Researcher: How can a nanobody grip a surface that mixes greasy side chains with acidic ones and exposed backbone? The target is an HPr-rel-A system PqqD family protein from Sphingobium, or possibly one domain of it.

Target sequence: MERDAIAACALDGMTLLYHRASGQTHMVISPVPEILDALDETRPASPADIHRHMSQRYELGDAAEAVALIGAHLAELAGLGLVRGL

Starting nanobody: QVQLQESGGGLVQAGGSLRLSCAASGTIPSLNVMGWYRQAPGKEREFVATIAFIGLRKYADSVKGRFTISRDNAKNTVYLQMNSLKPEDTAVYYCAVLEQESIASNRITVYWGQGTQVTVSS

Folding the sequences together gives this model.
């Protein structure tokens, strides 16, 4: 998975994402911005790779649950065209 | 609709500790962030700490190393352990819950507690 061209702006615990290709704007909360940042740094990346990278910077809960949630968020992002499968 | 029940505020001497709790009623989506913000007299509300459902924690620089945020997902309850308190930590502390049904919705719902006073005397 890799991130498409998105401009991001943080607003008091929220992140505004502007997707350049679609012209759409999305408001998101943690952990979505952090997943997107990890995709930029670990491409191409599986949910497990993303989890491992994020764990270096953040305290996360149970590993198996976190990997599953990252995968679910990636699938939704892919359906919106914000990330691309490889 | 989510309702928030806060507890744990009060008066403490500098160097002391307090633990704040906030329980959220009802069912909330797994894409949610719980946290604490504070507002001192004459200042804008400021970020203190947040914790996402996945367990990802964030802290304001002014509280790192002194405050610890945690949550119990089964109870939808967030906690803030405040150690080594300073007079500048004096503020009304607000529990907040940010939730999002899906990324595709352009709707984040924010719920605020009524606030609990924390006063740190020198």
């Amino acid at each position: 998975m890799e991130r498409d061209a998105i401009a991001a702006c943080a607003l008091d615990g929220m992140t505004l994402l502007y997707h350049r290709a679609s012209g759409q704007t999305h408001m998101v909360i943690s952990p979505v911005p952090e997943i997107l940042d990890a995709l930029d740094e670990t491409r191409p990346a599986s949910p497990a790779d993303i989890h491992r990278h994020m764990s270096q910077r953040y305290e996360l809960g149970d590993a198996a649950e976190a990997v599953a949630l990252i995968g679910a968020h990636l699938a939704e992002l892919a359906g919106l065209g914000l990330v691309r499968g490889l | 609709q989510v309702q928030l029940q806060e507890s744990g505020g009060g008066l403490v001497q500098a160097g002391g500790s307090l633990r704040l709790s906030c329980a959220a009623s009802g069912t909330i989506p797994s894409l949610n962030v719980m946290g604490w913000y504070r507002q001192a007299p004459g200042k804008e509300r400021e970020f203190v700490a947040t914790i996402a459902f996945i367990g990802l924690r964030k802290y304001a620089d002014s509280v790192k190393g002194r405050f610890t945020i945690s949550r119990d997902n089964a109870k939808n309850t967030v906690y803030l352990q405040m150690n080594s308190l300073k007079p500048e930590d004096t503020a009304v502390y607000y529990c907040a819950v940010l939730e999002q049904e899906s990324i595709a919705s352009n709707r984040i719902t924010v719920y605020w507690g009524q606030g609990t006073q924390v006063t740190v005397s020198s």

Modeller: It has to cover nonpolar patches without stranding polar groups. The structures and binding effects here may be plausible, but all are computed and none measured. Numbering runs sequentially along each chain, not by an antibody scheme. Each round mutates the nanobody and compares it with the reference, the best design so far.

Researcher: Does S to T at position 102 enhance predicted affinity?

Modeller: No, it is comparable. Either CDR3 side chain only grazes the target's E76, so the added methyl seems to gain nothing.

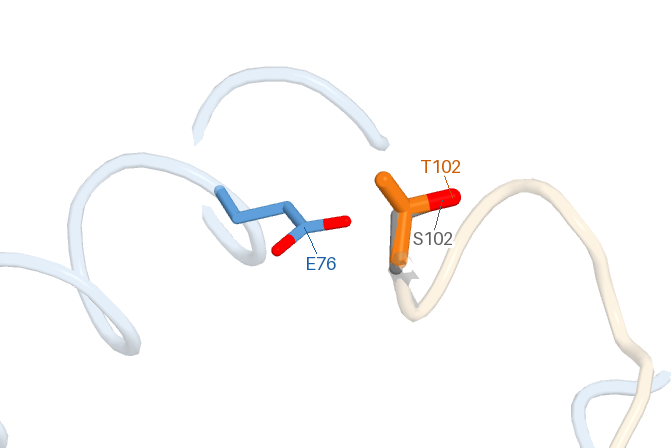
S to T at position 102 beside target E76, with the old side chain gray, the new one orange and target residues blue. Dashes in these pictures mark polar contacts in a single prediction; a bond that most other predictions lack is treated as absent in the text.

Researcher: What affinity change is expected for L to S at position 98?

Modeller: None to speak of. In CDR3, leucine rests against the target's M14 and I29, while serine hardly reaches I29. That packing appears dispensable.

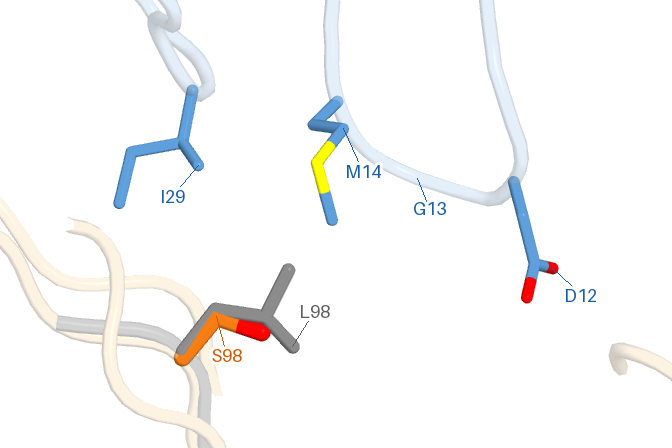
L to S at position 98, with target D12, G13, M14 and I29.

Researcher: Is R to I at position 57 tolerated?

Modeller: Yes, with predicted affinity unchanged. This CDR2 residue loses its salt bridge to the target's E59, but isoleucine still lies against E59 and forms a backbone-to-backbone hydrogen bond with it, which may compensate.

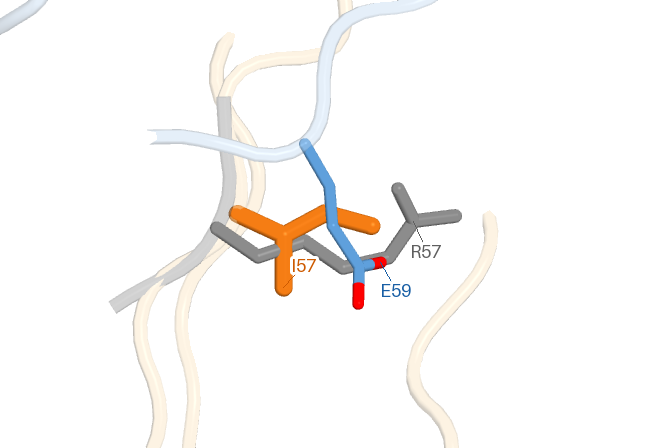
R to I at position 57, with target E59.

Researcher: True or false: I to H at position 103 would favor binding.

Modeller: False; it is predicted to disfavor it. This CDR3 isoleucine nestles among the target's V32, E76, L77 and L80, its backbone hydrogen-bonded to E76. Histidine yields no reliable pose, so I can only infer that a polar ring suits this largely greasy patch poorly.

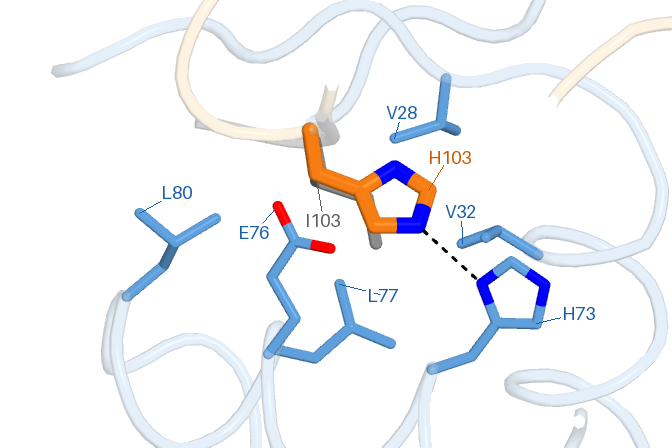
I to H at position 103, with target V28, V32, H73, E76, L77 and L80.

Researcher: Does S to K at position 102 enhance affinity?

Modeller: No, the prediction is comparable. Lysine could pair with the target's E76, but it merely brushes it, as serine does. The starting design remains the reference.

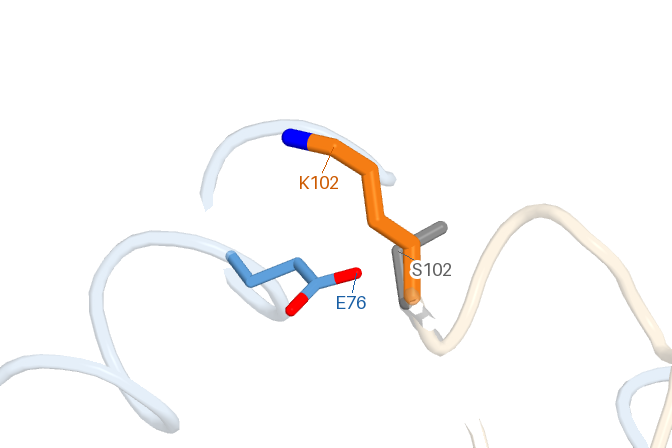
S to K at position 102, with target E76.

Researcher: What is the expected change for G to H at position 55?

Modeller: An increase in affinity. In CDR2, glycine only skims the target's E59, L60 and G61, whereas histidine settles against G61. A target glycine leaves its backbone exposed, which plausibly suits a flat ring. H55 joins the reference.

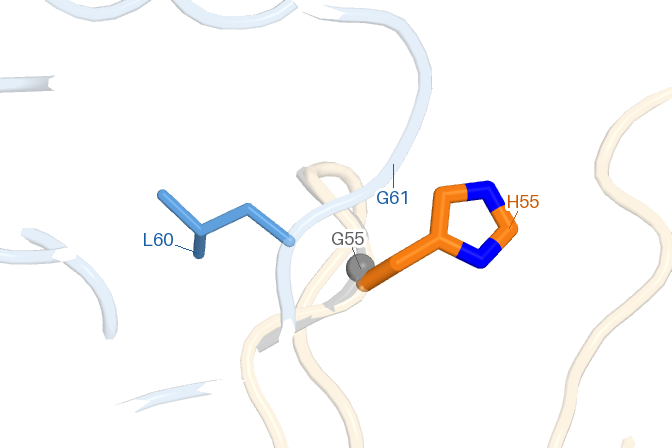
G to H at position 55, with target L60 and G61.

Researcher: Is F to N at position 53 tolerated?

Modeller: No, predicted affinity is lost. This CDR2 phenylalanine leans on the target's L69. Asparagine touches L69 and P31 and hydrogen-bonds to the target's H73, while the nanobody's L31, A52 and N73 also gain contacts. Those gains do not explain a loss.

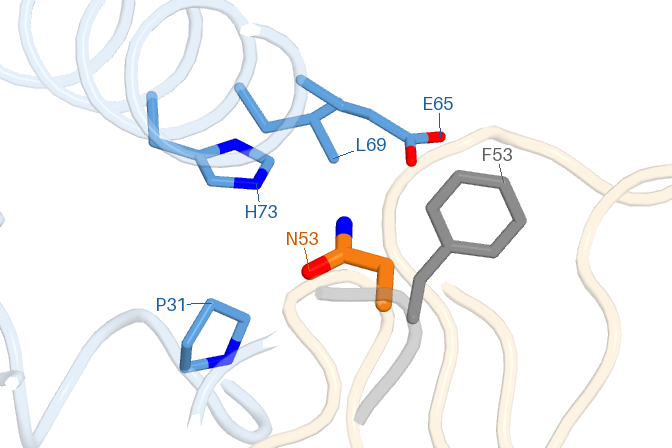
F to N at position 53, with target P31, E65, L69 and H73.

Researcher: True or false: I to H at position 54 would favor binding.

Modeller: False; predicted binding is unaffected. This CDR2 isoleucine contacts the target's P31, L60, A66 and L69 and shares a backbone hydrogen bond with G61. Histidine exchanges all that for contact with E59. The contacts leave it unclear why this costs nothing. I54 stays.

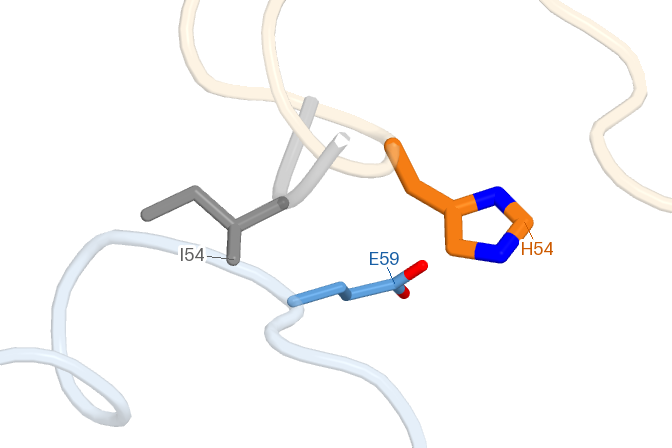
I to H at position 54, with target E59 and the old binder superimposed on the new pose.

Researcher: Does A to S at position 104 enhance affinity?

Modeller: No, it is modelled as comparable. In this reference, the CDR3 alanine sits at the fringe of the target's E76 and L80. Serine meets L80 and makes a backbone hydrogen bond to E76, but alanine does both in the starting design, so neither seems to need the hydroxyl.

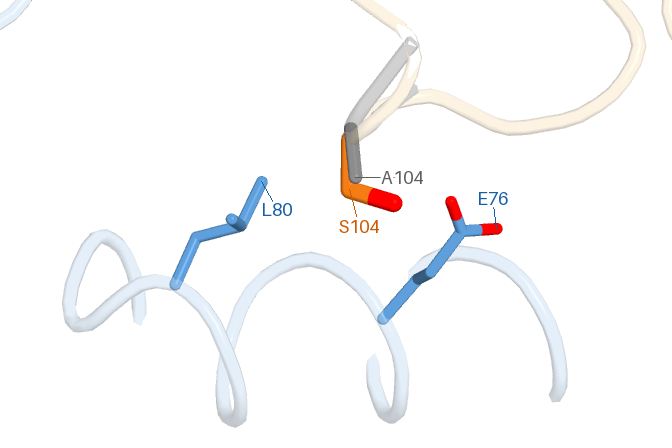
A to S at position 104, with target E76 and L80.

Researcher: What change is expected for L to Q at position 56?

Modeller: A decrease in affinity. This CDR2 leucine lies against the target's E34, Y58 and L60, and glutamine loses L60. Although the nanobody's I54 gains contacts, its V33 and F53 lose some, and its K58 loses a salt bridge to E34. A polar amide probably fits less well here and shifts the loop.

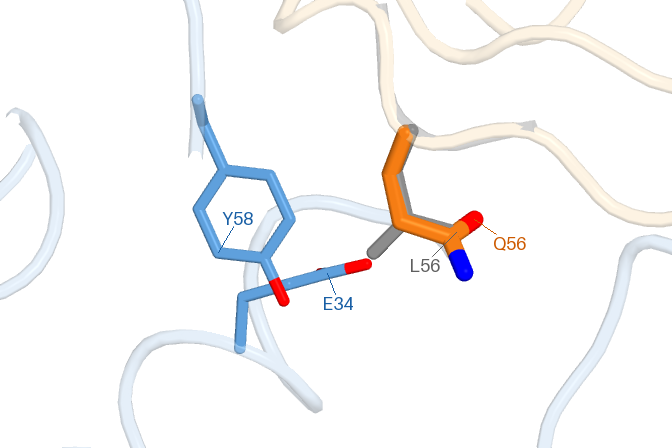
L to Q at position 56, with target E34 and Y58 and the old binder superimposed on the new pose.

Researcher: Is I to L at position 103 tolerated?

Modeller: Yes, with computed affinity unchanged. Leucine gives up the target's V28 and L80 but keeps V32, E76, L77 and the backbone hydrogen bond. Given the histidine result, aliphatic character seems to matter more than exact shape. I103 stays.

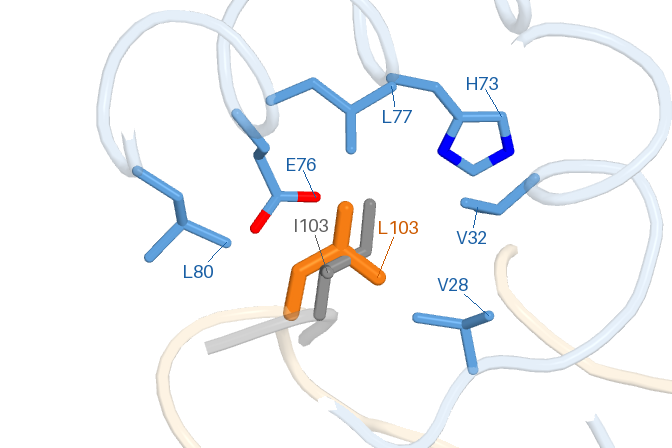
I to L at position 103, with target V28, V32, H73, E76, L77 and L80.

Researcher: True or false: N to D at position 32 would favor binding.

Modeller: True, as predicted. In CDR1, asparagine grazes the target's I29, and aspartate grazes I29 and S30, while the nanobody's F53 loses its packing with target L69. Such contacts do not account for the gain. The reference now carries D32 and H55.

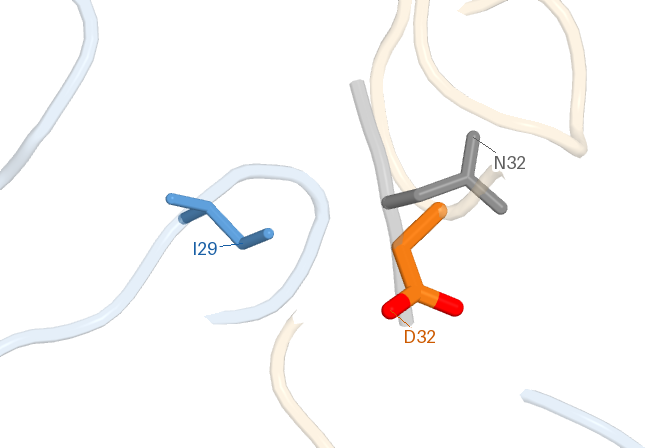
N to D at position 32, with target I29.

Researcher: Does L to R at position 98 enhance affinity?

Modeller: No, predicted affinity is greatly diminished. Arginine leaves the target's M14 and I29 to touch G13 and hydrogen-bond to its backbone. The nanobody's L31 and R57 gain contacts, but its framework residues Y37 and F47 lose their hold on target D12 and G13. Since serine is tolerated earlier, the likely problem is the intruding bulk or charge rather than the missing leucine.

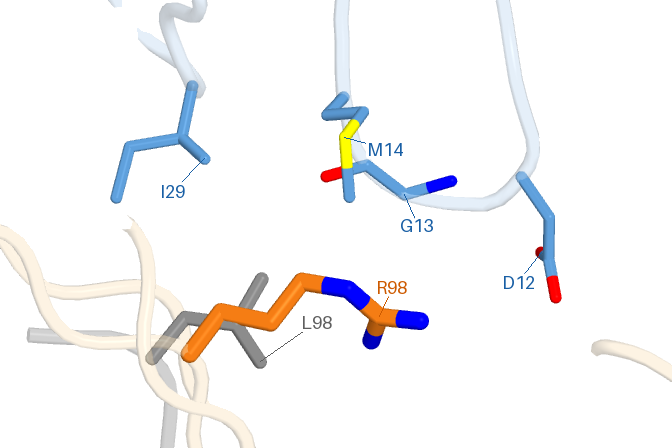
L to R at position 98, with target D12, G13, M14 and I29.

Researcher: What change is expected for F to N at position 53 in this newer reference?

Modeller: A large decrease in affinity. Phenylalanine now only skims the target's E65, and asparagine only skims L69. The nanobody's K58 gains contact with target E34, and its F47 loses target G13. Direct contacts explain little; the ring may instead help shape CDR2, which would fit both rounds.

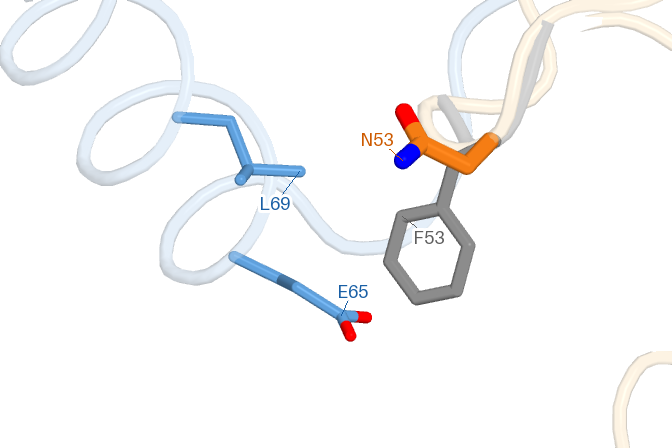
F to N at position 53, with target E65 and L69.

Researcher: Is L to T at position 56 tolerated?

Modeller: No, modelled affinity is lost. Threonine keeps the target's Y58 but loses E34 and L60. It is probably too short and polar to replace leucine.

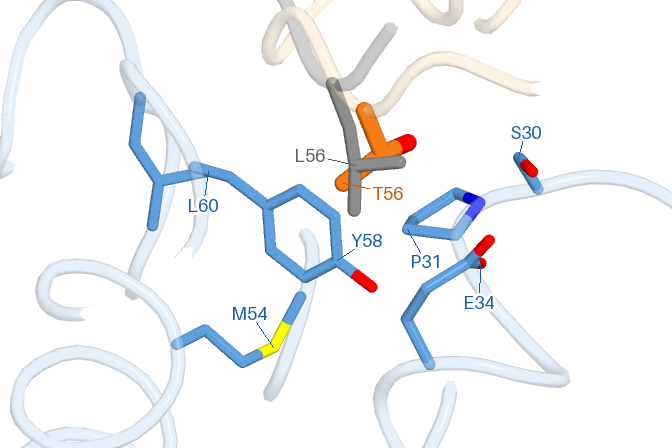
L to T at position 56, with target S30, P31, E34, M54, Y58 and L60.

Researcher: True or false: L to E at position 56 would favor binding.

Modeller: False; it is predicted to disfavor it strongly. Glutamate loses the target's L60, as glutamine and threonine do, and puts a negative charge beside E34. Repulsion likely adds to the penalty. The nanobody's V33 and A52 also leave target S30, and its I54 switches its backbone hydrogen bond from target G61 to E59.

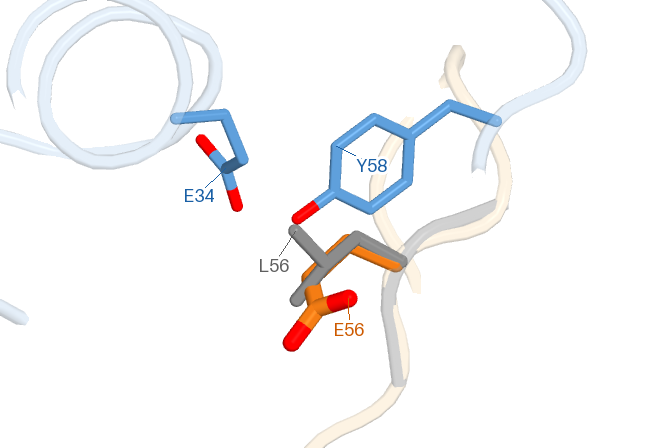
L to E at position 56, with target E34 and Y58 and the old binder superimposed on the new pose.

Researcher: Does A to R at position 52 enhance affinity?

Modeller: No, computed affinity falls sharply. This CDR2 alanine sits against the target's S30. Arginine adds P31 and a hydrogen bond to the S30 backbone, and the nanobody's F53 and H55 gain contacts. However, its I54 loses target P31, L60 and the G61 hydrogen bond. The long side chain seems to push the loop out of place.

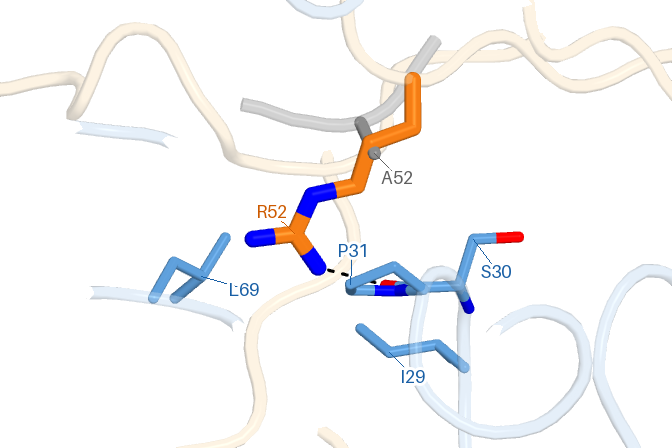
A to R at position 52, with target I29, S30, P31 and L69.

Researcher: What change is expected for R to H at position 57?

Modeller: A large decrease in affinity. In this reference, arginine hydrogen-bonds to the backbone of the target's E59, while histidine makes no lasting contact. Despite gains at the nanobody's L31, L56 and N106, its I54 and H55 lose their links to target G61. Isoleucine is tolerated earlier and keeps E59, so staying attached to this target loop may matter more than charge.

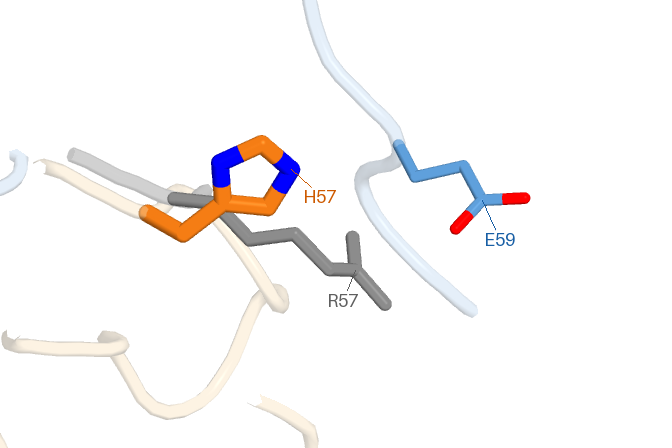
R to H at position 57, with target E59.

Researcher: Which design is best overall?

Modeller: The one with G to H at position 55 and N to D at position 32. It is predicted to bind far better than the start, with moderate confidence in the modelled interface.

Final nanobody: QVQLQESGGGLVQAGGSLRLSCAASGTIPSLDVMGWYRQAPGKEREFVATIAFIHLRKYADSVKGRFTISRDNAKNTVYLQMNSLKPEDTAVYYCAVLEQESIASNRITVYWGQGTQVTVSS

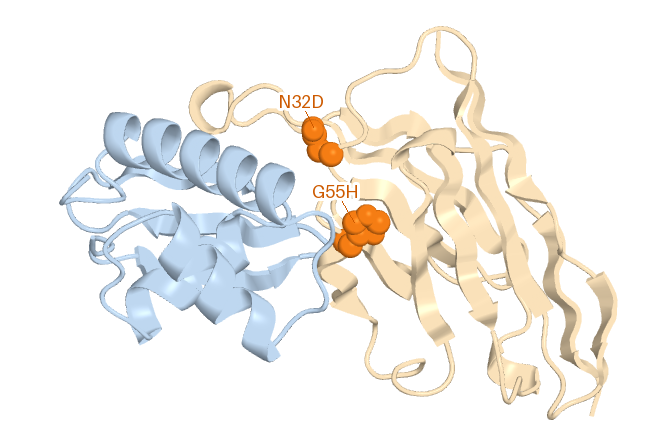
The whole final complex, with the target pale blue, the nanobody pale orange and side chains that differ from the start as orange spheres.

Researcher: So what does this target want from a binder?

Modeller: The predictions favor nonpolar side chains on its greasy patches, supported by hydrogen bonds to its backbone. In CDR2, that means leucine at 56 against the target's Y58 and L60, histidine at 55 over G61, and a residue at 57 that keeps hold of E59. They prefer a small alanine at 52 and phenylalanine at 53, and in CDR1 aspartate at 32, though its role is unexplained.

In CDR3, they favor isoleucine or leucine at 103, near the target's V32 and L77. The nanobody's Q100, N106 and I108 line the target's T25 to I29 stretch, its Y37 and F47 meet target D12 and G13, and its K58 pairs with target E34, though no mutation tests these directly. Nanobody positions 54, 102 and 104 accept the substitutions tried, as 98 accepts serine.

The predictions argue against arginine at 52 or 98, asparagine at 53, histidine at 57 or 103, and polar side chains at 56, above all an acidic one beside the target's E34.